Interviewer: The target is an HTH marR-type domain-containing protein from Pseudomonadota.

Target sequence: MHQMDQLGALMAQISRQYDRWAKQHGINYNILAVFYTLAAQGPCTQKQIGESWQLPKQTVFSVCRQLHAQGYLSFGLSSRDKREKTLHFTAHGAAFALPIVEQMQAMERQLFENFGEQAGTRLIEEMHRFTDVLAQTMFADHQ

Starting minibinder: MSEKGRKEEREERLERLKRLLRLAINLLANAEEQLEIVKEMEKDGEGDKEEVKEEIKEIEELIEVLENNIVILVIQIAEVEAQ

Predicted structure:
């Protein structure tokens, strides 16, 4: 099997496992991404969420509309870019989301403890180097 | 349940409470910063007057809930530590 095919399959497997984990908590991967971003970074725009998680604009838009309709999020006026509203938790949304975000943080801490701290550091370093080489290889013609 | 099992369960509960407290404190700090920004908008007459007022009320409600949750978490942590 070609190495890029193997990498793609592993990345898809990670996303699928996170989606299964999220479903055990009554949500899905895309909702989890929104909750985590707001809990960790504070109020942010749909664009910032999409960029943080490499999610398509229409996916983020759809999820945020759903969460707003459910009373979990509000579109606020506290954006530094006044043409783009920030999303933030409602009181109801924070009460729902914070326990889920905490459990994800606990699971991820346990994951890297089980995987090995040195192995985790090397994984991140190799991925950084890989993405640099990928960009250089793909766009070597740009001057 | 063995004494080791009870100690491990207590430690796991304590760590969960501390993680929730840390998240609530972080979210409170962010909400307070957000409130300051929107109150500045109100002072400057920026944006729709009713939308600005509603945003302030919503953030204040969030802050109140977070403050209450933080108090409860501190009490729960103290109770677990006393066991």
């Amino acid at each position: 099997m070609h190495q890029m095919d193997q990498l793609g399959a592993l990345m898809a497997q990670i996303s699928r496992q996170y989606d299964r984990w999220a479903k055990q908590h009554g949500i899905n991967y895309n909702i989890l991404a929104v909750f985590y971003t707001l809990a960790a970074q504070g109020p942010c725009t749909q664009k910032q969420i999409g960029e943080s998680w490499q999610l398509p604009k229409q996916t983020v838009f759809s999820v945020c509309r759903q969460l707003h309709a459910q009373g979990y999020l509000s579109f606020g006026l506290s954006s530094r870019d006044k043409r783009e509203k920030t999303l933030h938790f409602t009181a109801h949304g924070a009460a729902f989301a914070l326990p889920i975000v905490e459990q994800m943080q606990a699971m991820e801490r346990q994951l890297f403890e089980n995987f090995g701290e040195q192995a985790g550091t090397r994984l991140i370093e190799e991925m950084h180097r890989f993405t640099d080489v990928l960009a250089q290889t793909m766009f070597a013609d740009h001057q | 349940m063995s004494e080791k099992g009870r100690k491990e369960e207590r430690e796991e509960r304590l760590e969960r409470l501390k993680r929730l407290l840390r998240l609530a404190i972080n979210l409170l700090a962010n909400a307070e910063e957000q409130l300051e920004i929107v109150k500045e908008m109100e002072k400057d007459g920026e944006g729709d007057k009713e939308e600005v007022k509603e945003e302030i009320k919503e953030i204040e409600e969030l802050i109140e809930v977070l403050e209450n949750n933080i108090v409860i978490l501190v009490i729960q942590i103290a109770e677990v530590e006393a066991q």

Designer: All structures and binding effects here are computed estimates, untested by experiment.

Interviewer: The first candidate carries p.Arg19Asp/p.Leu27Arg, in the binder's first helix. How does it fare?

Designer: It ranks worse than the starting design, which remains the incumbent. One substitution reverses a charge and the other adds one, but neither design docks convincingly, so contacts cannot explain the difference.

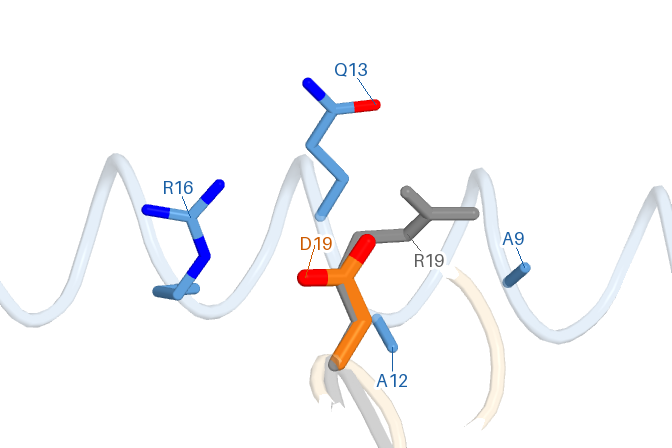
The p.Arg19Asp site with target Ala9, Ala12, Gln13 and Arg16, the old binder overlaid on the new pose (old side chain gray, new orange, target blue). Here and below, any dashes link polar atoms that lie close in one sampled model; the discussion ignores those that don't recur across predictions.

Interviewer: What about p.Gln34Leu, further along that helix?

Designer: Predicted binding is reduced. With a hydrocarbon replacing the polar amide, the binder still lacks a reliable placement to interpret.

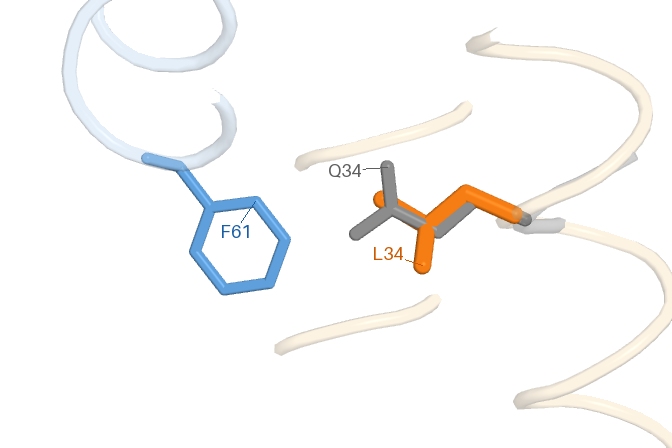
The p.Gln34Leu site with target Phe61, the old binder overlaid on the new pose.

Interviewer: And p.Lys43Ala/p.Glu55Tyr?

Designer: The pair is predicted to be advantageous and becomes the incumbent. A credible pose appears, with Tyr55, on the second helix, lying against target strand residues Gly76, Leu77 and His88 and hydrogen bonding to that histidine. Ala43, on the first helix, makes no consistent contact. A ring with a hydroxyl plausibly suits this partly polar surface, though neither substitution is tested alone.

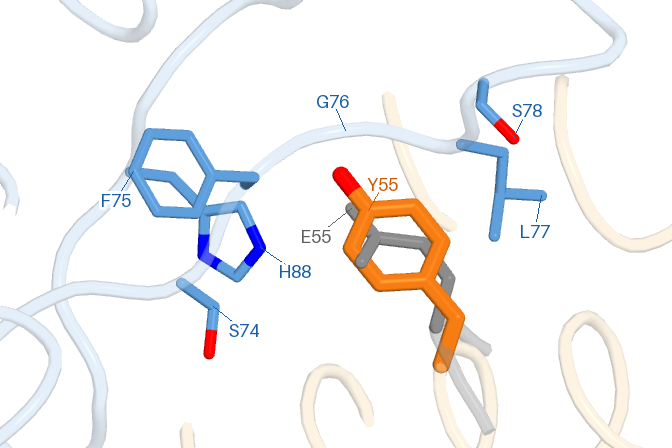
The p.Glu55Tyr site with target Gly76, Leu77 and His88.

Interviewer: What does p.Arg19Trp do?

Designer: It is predicted to be severely damaging. Binder Arg19 rests against the target helix at Glu102 and Ala106, forming a salt bridge with the glutamate despite the like charge of target Arg109 nearby. With tryptophan, the pose becomes unreliable, probably through lost charge pairing or added bulk.

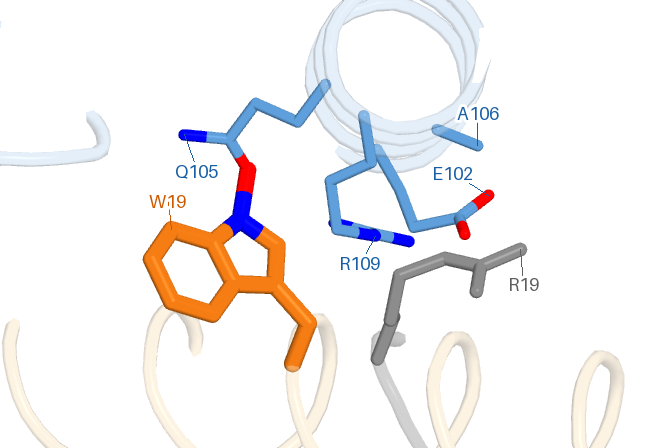
The p.Arg19Trp site with target Glu102, Ala106 and Arg109.

Interviewer: How about p.Arg16Ile/p.Asn26Asp, both in the first helix?

Designer: That ranks far worse, and no dependable pose survives. Binder Arg16 lies against target Glu102, while Asn26 has no stable partner. Removing a positive charge and adding a negative one may both be unfavorable near an acidic residue.

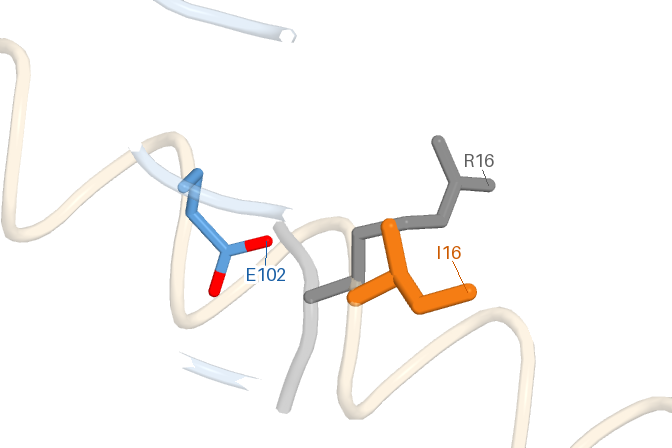
The p.Arg16Ile site with target Glu102.

Interviewer: On the second helix, what comes of p.Glu51Phe/p.Ile59Thr/p.Leu66Gly?

Designer: Predicted binding is greatly reduced, and the docking turns uncertain. In the incumbent, Glu51 grazes target Leu77, Leu66 grazes target Leu98, and Ile59 has no persistent contact. Glycine and threonine could weaken the helix or the binder's core, but the three effects cannot be separated.

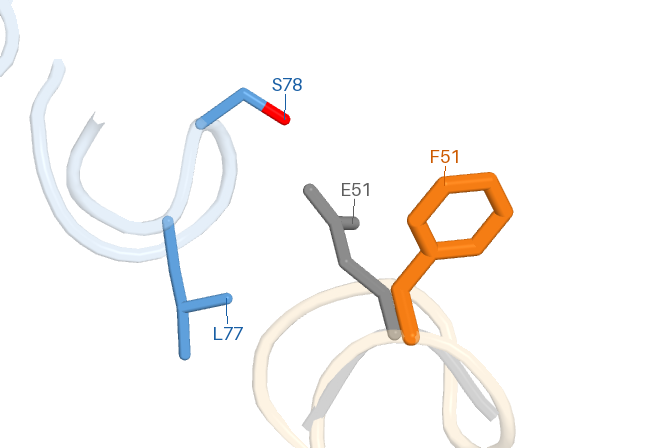
The p.Glu51Phe site with target Leu77 and Ser78, the variant overlaid on the earlier pose.

Interviewer: And p.Leu62His, in the same helix?

Designer: The binder is much less likely to bind, by the model. Its Leu62 lightly brushes target Phe89, Thr90, Ala91 and Ala94, whereas histidine leaves no trustworthy pose. That largely nonpolar patch seems to favor a hydrophobic partner, even where contact is light.

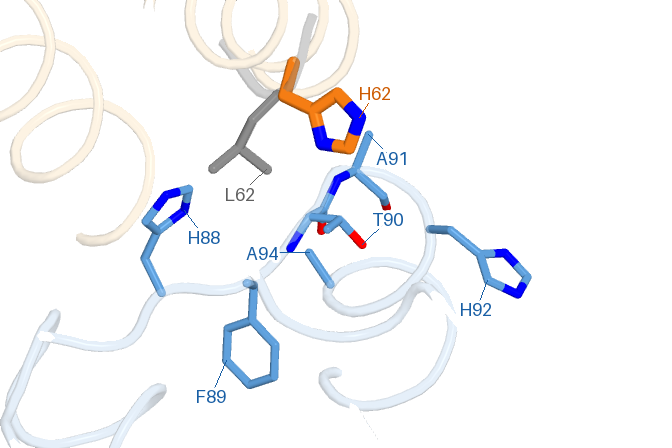
The p.Leu62His site with target Phe89, Thr90, Ala91 and Ala94, the variant overlaid on the earlier pose.

Interviewer: What happens with p.Arg16Tyr/p.Ile59Phe?

Designer: It underperforms in silico and loses its clear placement. Tyrosine removes the positive charge beside target Glu102, while phenylalanine enlarges a binder residue without a regular target partner. Either could be responsible.

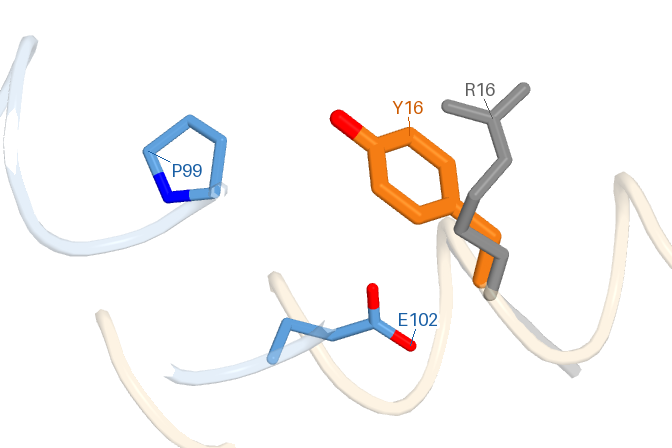
The p.Arg16Tyr site with target Pro99 and Glu102.

Interviewer: And p.Arg19Phe/p.Leu20Tyr/p.Ala24Trp?

Designer: This ranks worse, again without convincing docking. The incumbent's Arg19 and Leu20 meet target Glu102, and Ala24 just reaches target Leu98. The rings may crowd this face of the first helix, and phenylalanine cannot keep the salt bridge.

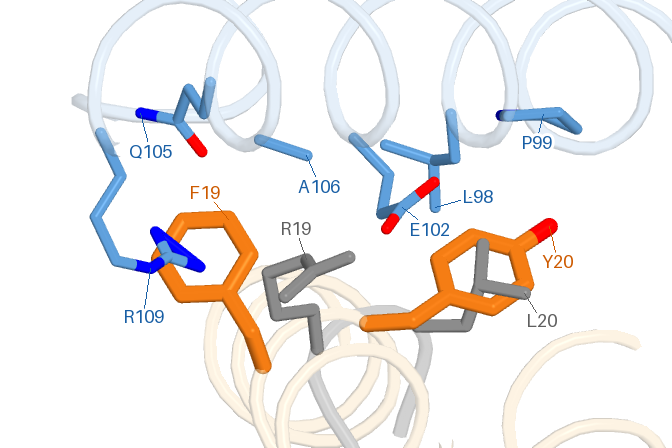
The p.Arg19Phe/p.Leu20Tyr sites with target Leu98, Glu102, Ala106 and Arg109.

Interviewer: How does p.Leu23Ile/p.Leu28Ala compare?

Designer: Predicted binding is reduced. Like leucine, binder Ile23 sits against target Leu98, Val101 and Glu102, and it also reaches Gln105. Position 28 has no lasting target contact either way. The contacts do not explain the decline; the smaller alanine might give the binder less internal support.

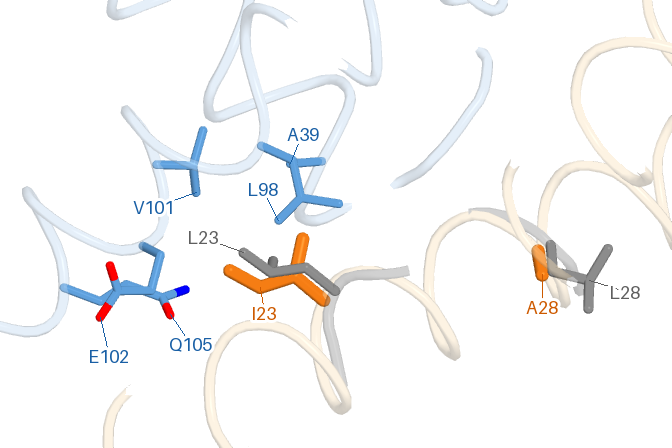
The p.Leu23Ile/p.Leu28Ala sites with target Ala39, Leu98, Val101, Glu102 and Gln105.

Interviewer: What about p.Asn26Gly?

Designer: It is predicted to be tolerated, ranking about level with the incumbent, which stays. Neither residue consistently engages the target in this pose, so there seems little to lose.

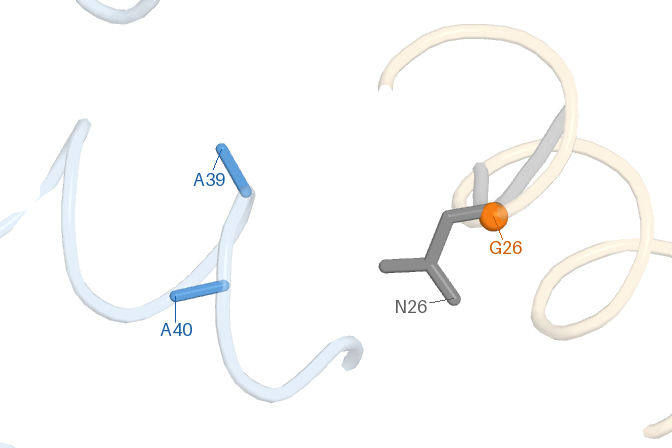
The p.Asn26Gly site with target Ala39 and Ala40.

Interviewer: And p.Arg16Lys?

Designer: This outperforms the incumbent in silico and replaces it. Lysine keeps the contact with target Glu102, and binder Leu23 now reaches target Gln105. Unlike isoleucine and tyrosine, lysine preserves the positive charge. Its slimmer tip may fit better than arginine's.

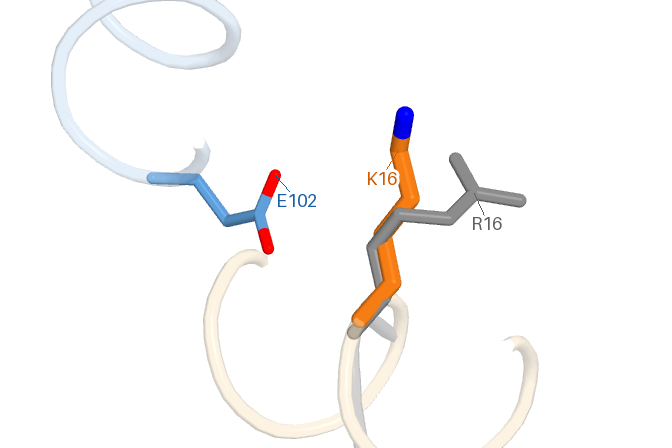
The p.Arg16Lys site with target Glu102.

Interviewer: What does p.Val65Tyr do on the second helix?

Designer: It is predicted to be advantageous and is carried forward. Valine meets only target Ala91, while tyrosine extends over Ala94 and Ala95 too. Those small side chains presumably leave room for a flat ring, outweighing the loss of binder Glu51's contact with target Leu77.

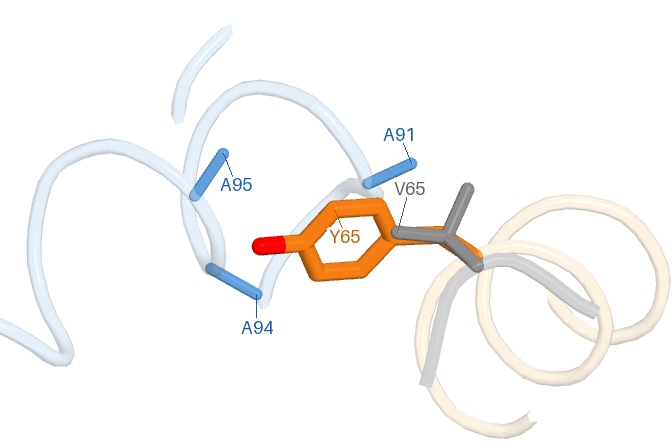
The p.Val65Tyr site with target Ala91, Ala94 and Ala95.

Interviewer: How does p.Leu23Ile/p.Gln34Glu fare?

Designer: It ranks worse. Binder Ile23 keeps leucine's partners, but position 34 shifts from a glancing touch on target Pro43 to lying against target His88. The new negative charge may sit poorly there, though the contacts give no clear cause.

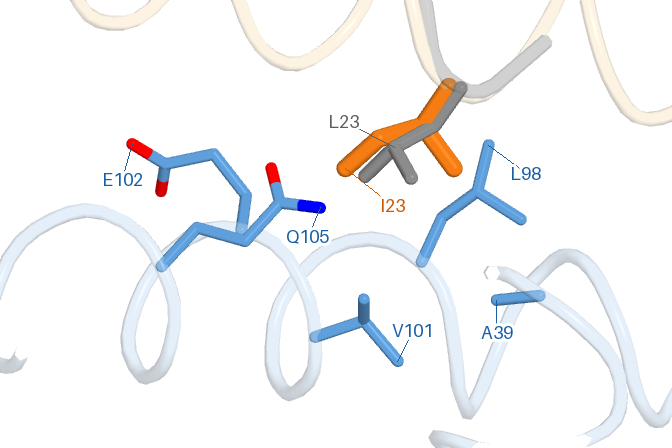
The p.Leu23Ile site with target Leu98, Val101, Glu102 and Gln105.

Interviewer: And p.Leu23Ile/p.Ala31Thr/p.Gln34Glu?

Designer: Predicted binding is improved, making this the incumbent. It differs from the previous candidate only by Thr31, so that substitution makes the difference in this background. Where alanine has no regular contact, threonine skims target loop residue Pro43. Glu34 now rests on that proline, and Ile23 keeps its partners.

Binder Asn26 gains hydrogen bonds to the backbone of target Ala39 and Ala40, and Asn30 to that of Ala40. Meanwhile, binder Leu27 leaves target Ala39, Asn30 leaves Pro43, and Glu58 loses its hydrogen bond to target Ser74. Threonine may help by reseating the first helix.

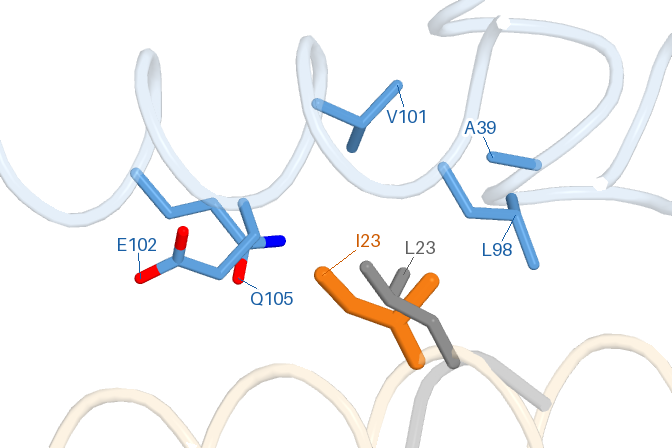
The p.Leu23Ile site with target Ala39, Leu98, Val101, Glu102 and Gln105.

Interviewer: What about p.Glu42Gln, in the first helix?

Designer: Predicted binding is essentially unchanged, and the incumbent stays. Neither side chain holds a target contact, so the charge seems unimportant. Binder Val38 slips off target Leu77 without evident cost.

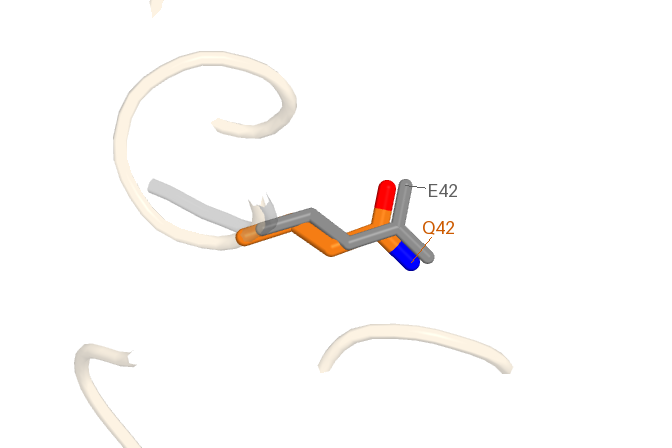
The p.Glu42Gln site, with no target residue close enough to draw.

Interviewer: Which design is best overall?

Designer: The one with p.Arg16Lys/p.Leu23Ile/p.Ala31Thr/p.Gln34Glu/p.Lys43Ala/p.Glu55Tyr/p.Val65Tyr. It ranks far better than the start, with a confidently predicted interface.

Final sequence: MSEKGRKEEREERLEKLKRLLRIAINLLANTEEELEIVKEMEADGEGDKEEVKEYIKEIEELIEYLENNIVILVIQIAEVEAQ

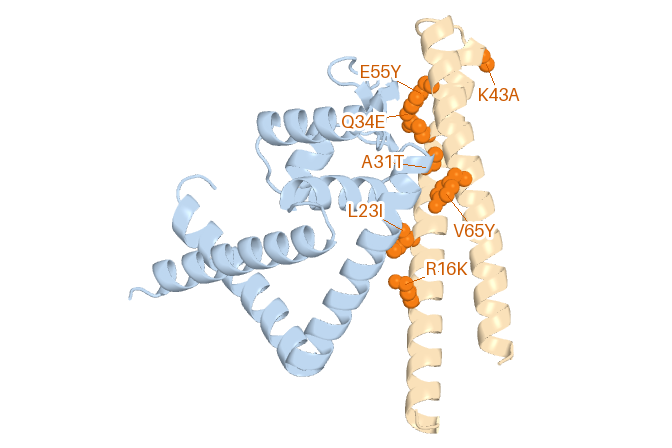
The final complex, with the target pale blue, the binder pale orange and the substituted side chains as orange spheres.

Interviewer: What does this target want from a binder?

Designer: On the binder's first helix, the predictions favor positive side chains at 16 and 19, both forming salt bridges with target Glu102 in the final model. Aliphatic residues at 23 and 27 cover target Leu98. Asparagines at 26 and 30 bond to the target backbone around Ala40, and Thr31 is favored when Ile23 and Glu34 are present.

On the second helix, they favor tyrosine at 55, over target Gly76, Leu77 and His88 and finally hydrogen bonded to Thr86. Leucine at 62 suits target Phe89, and tyrosine at 65 suits the target's alanine patch.

The predictions argue against tryptophan at 19 and histidine at 62. Less certainly, because these changes come in combinations, they discourage losing the charge at 16, crowding 20 and 24 with rings, and trimming the leucines at 28 and 66.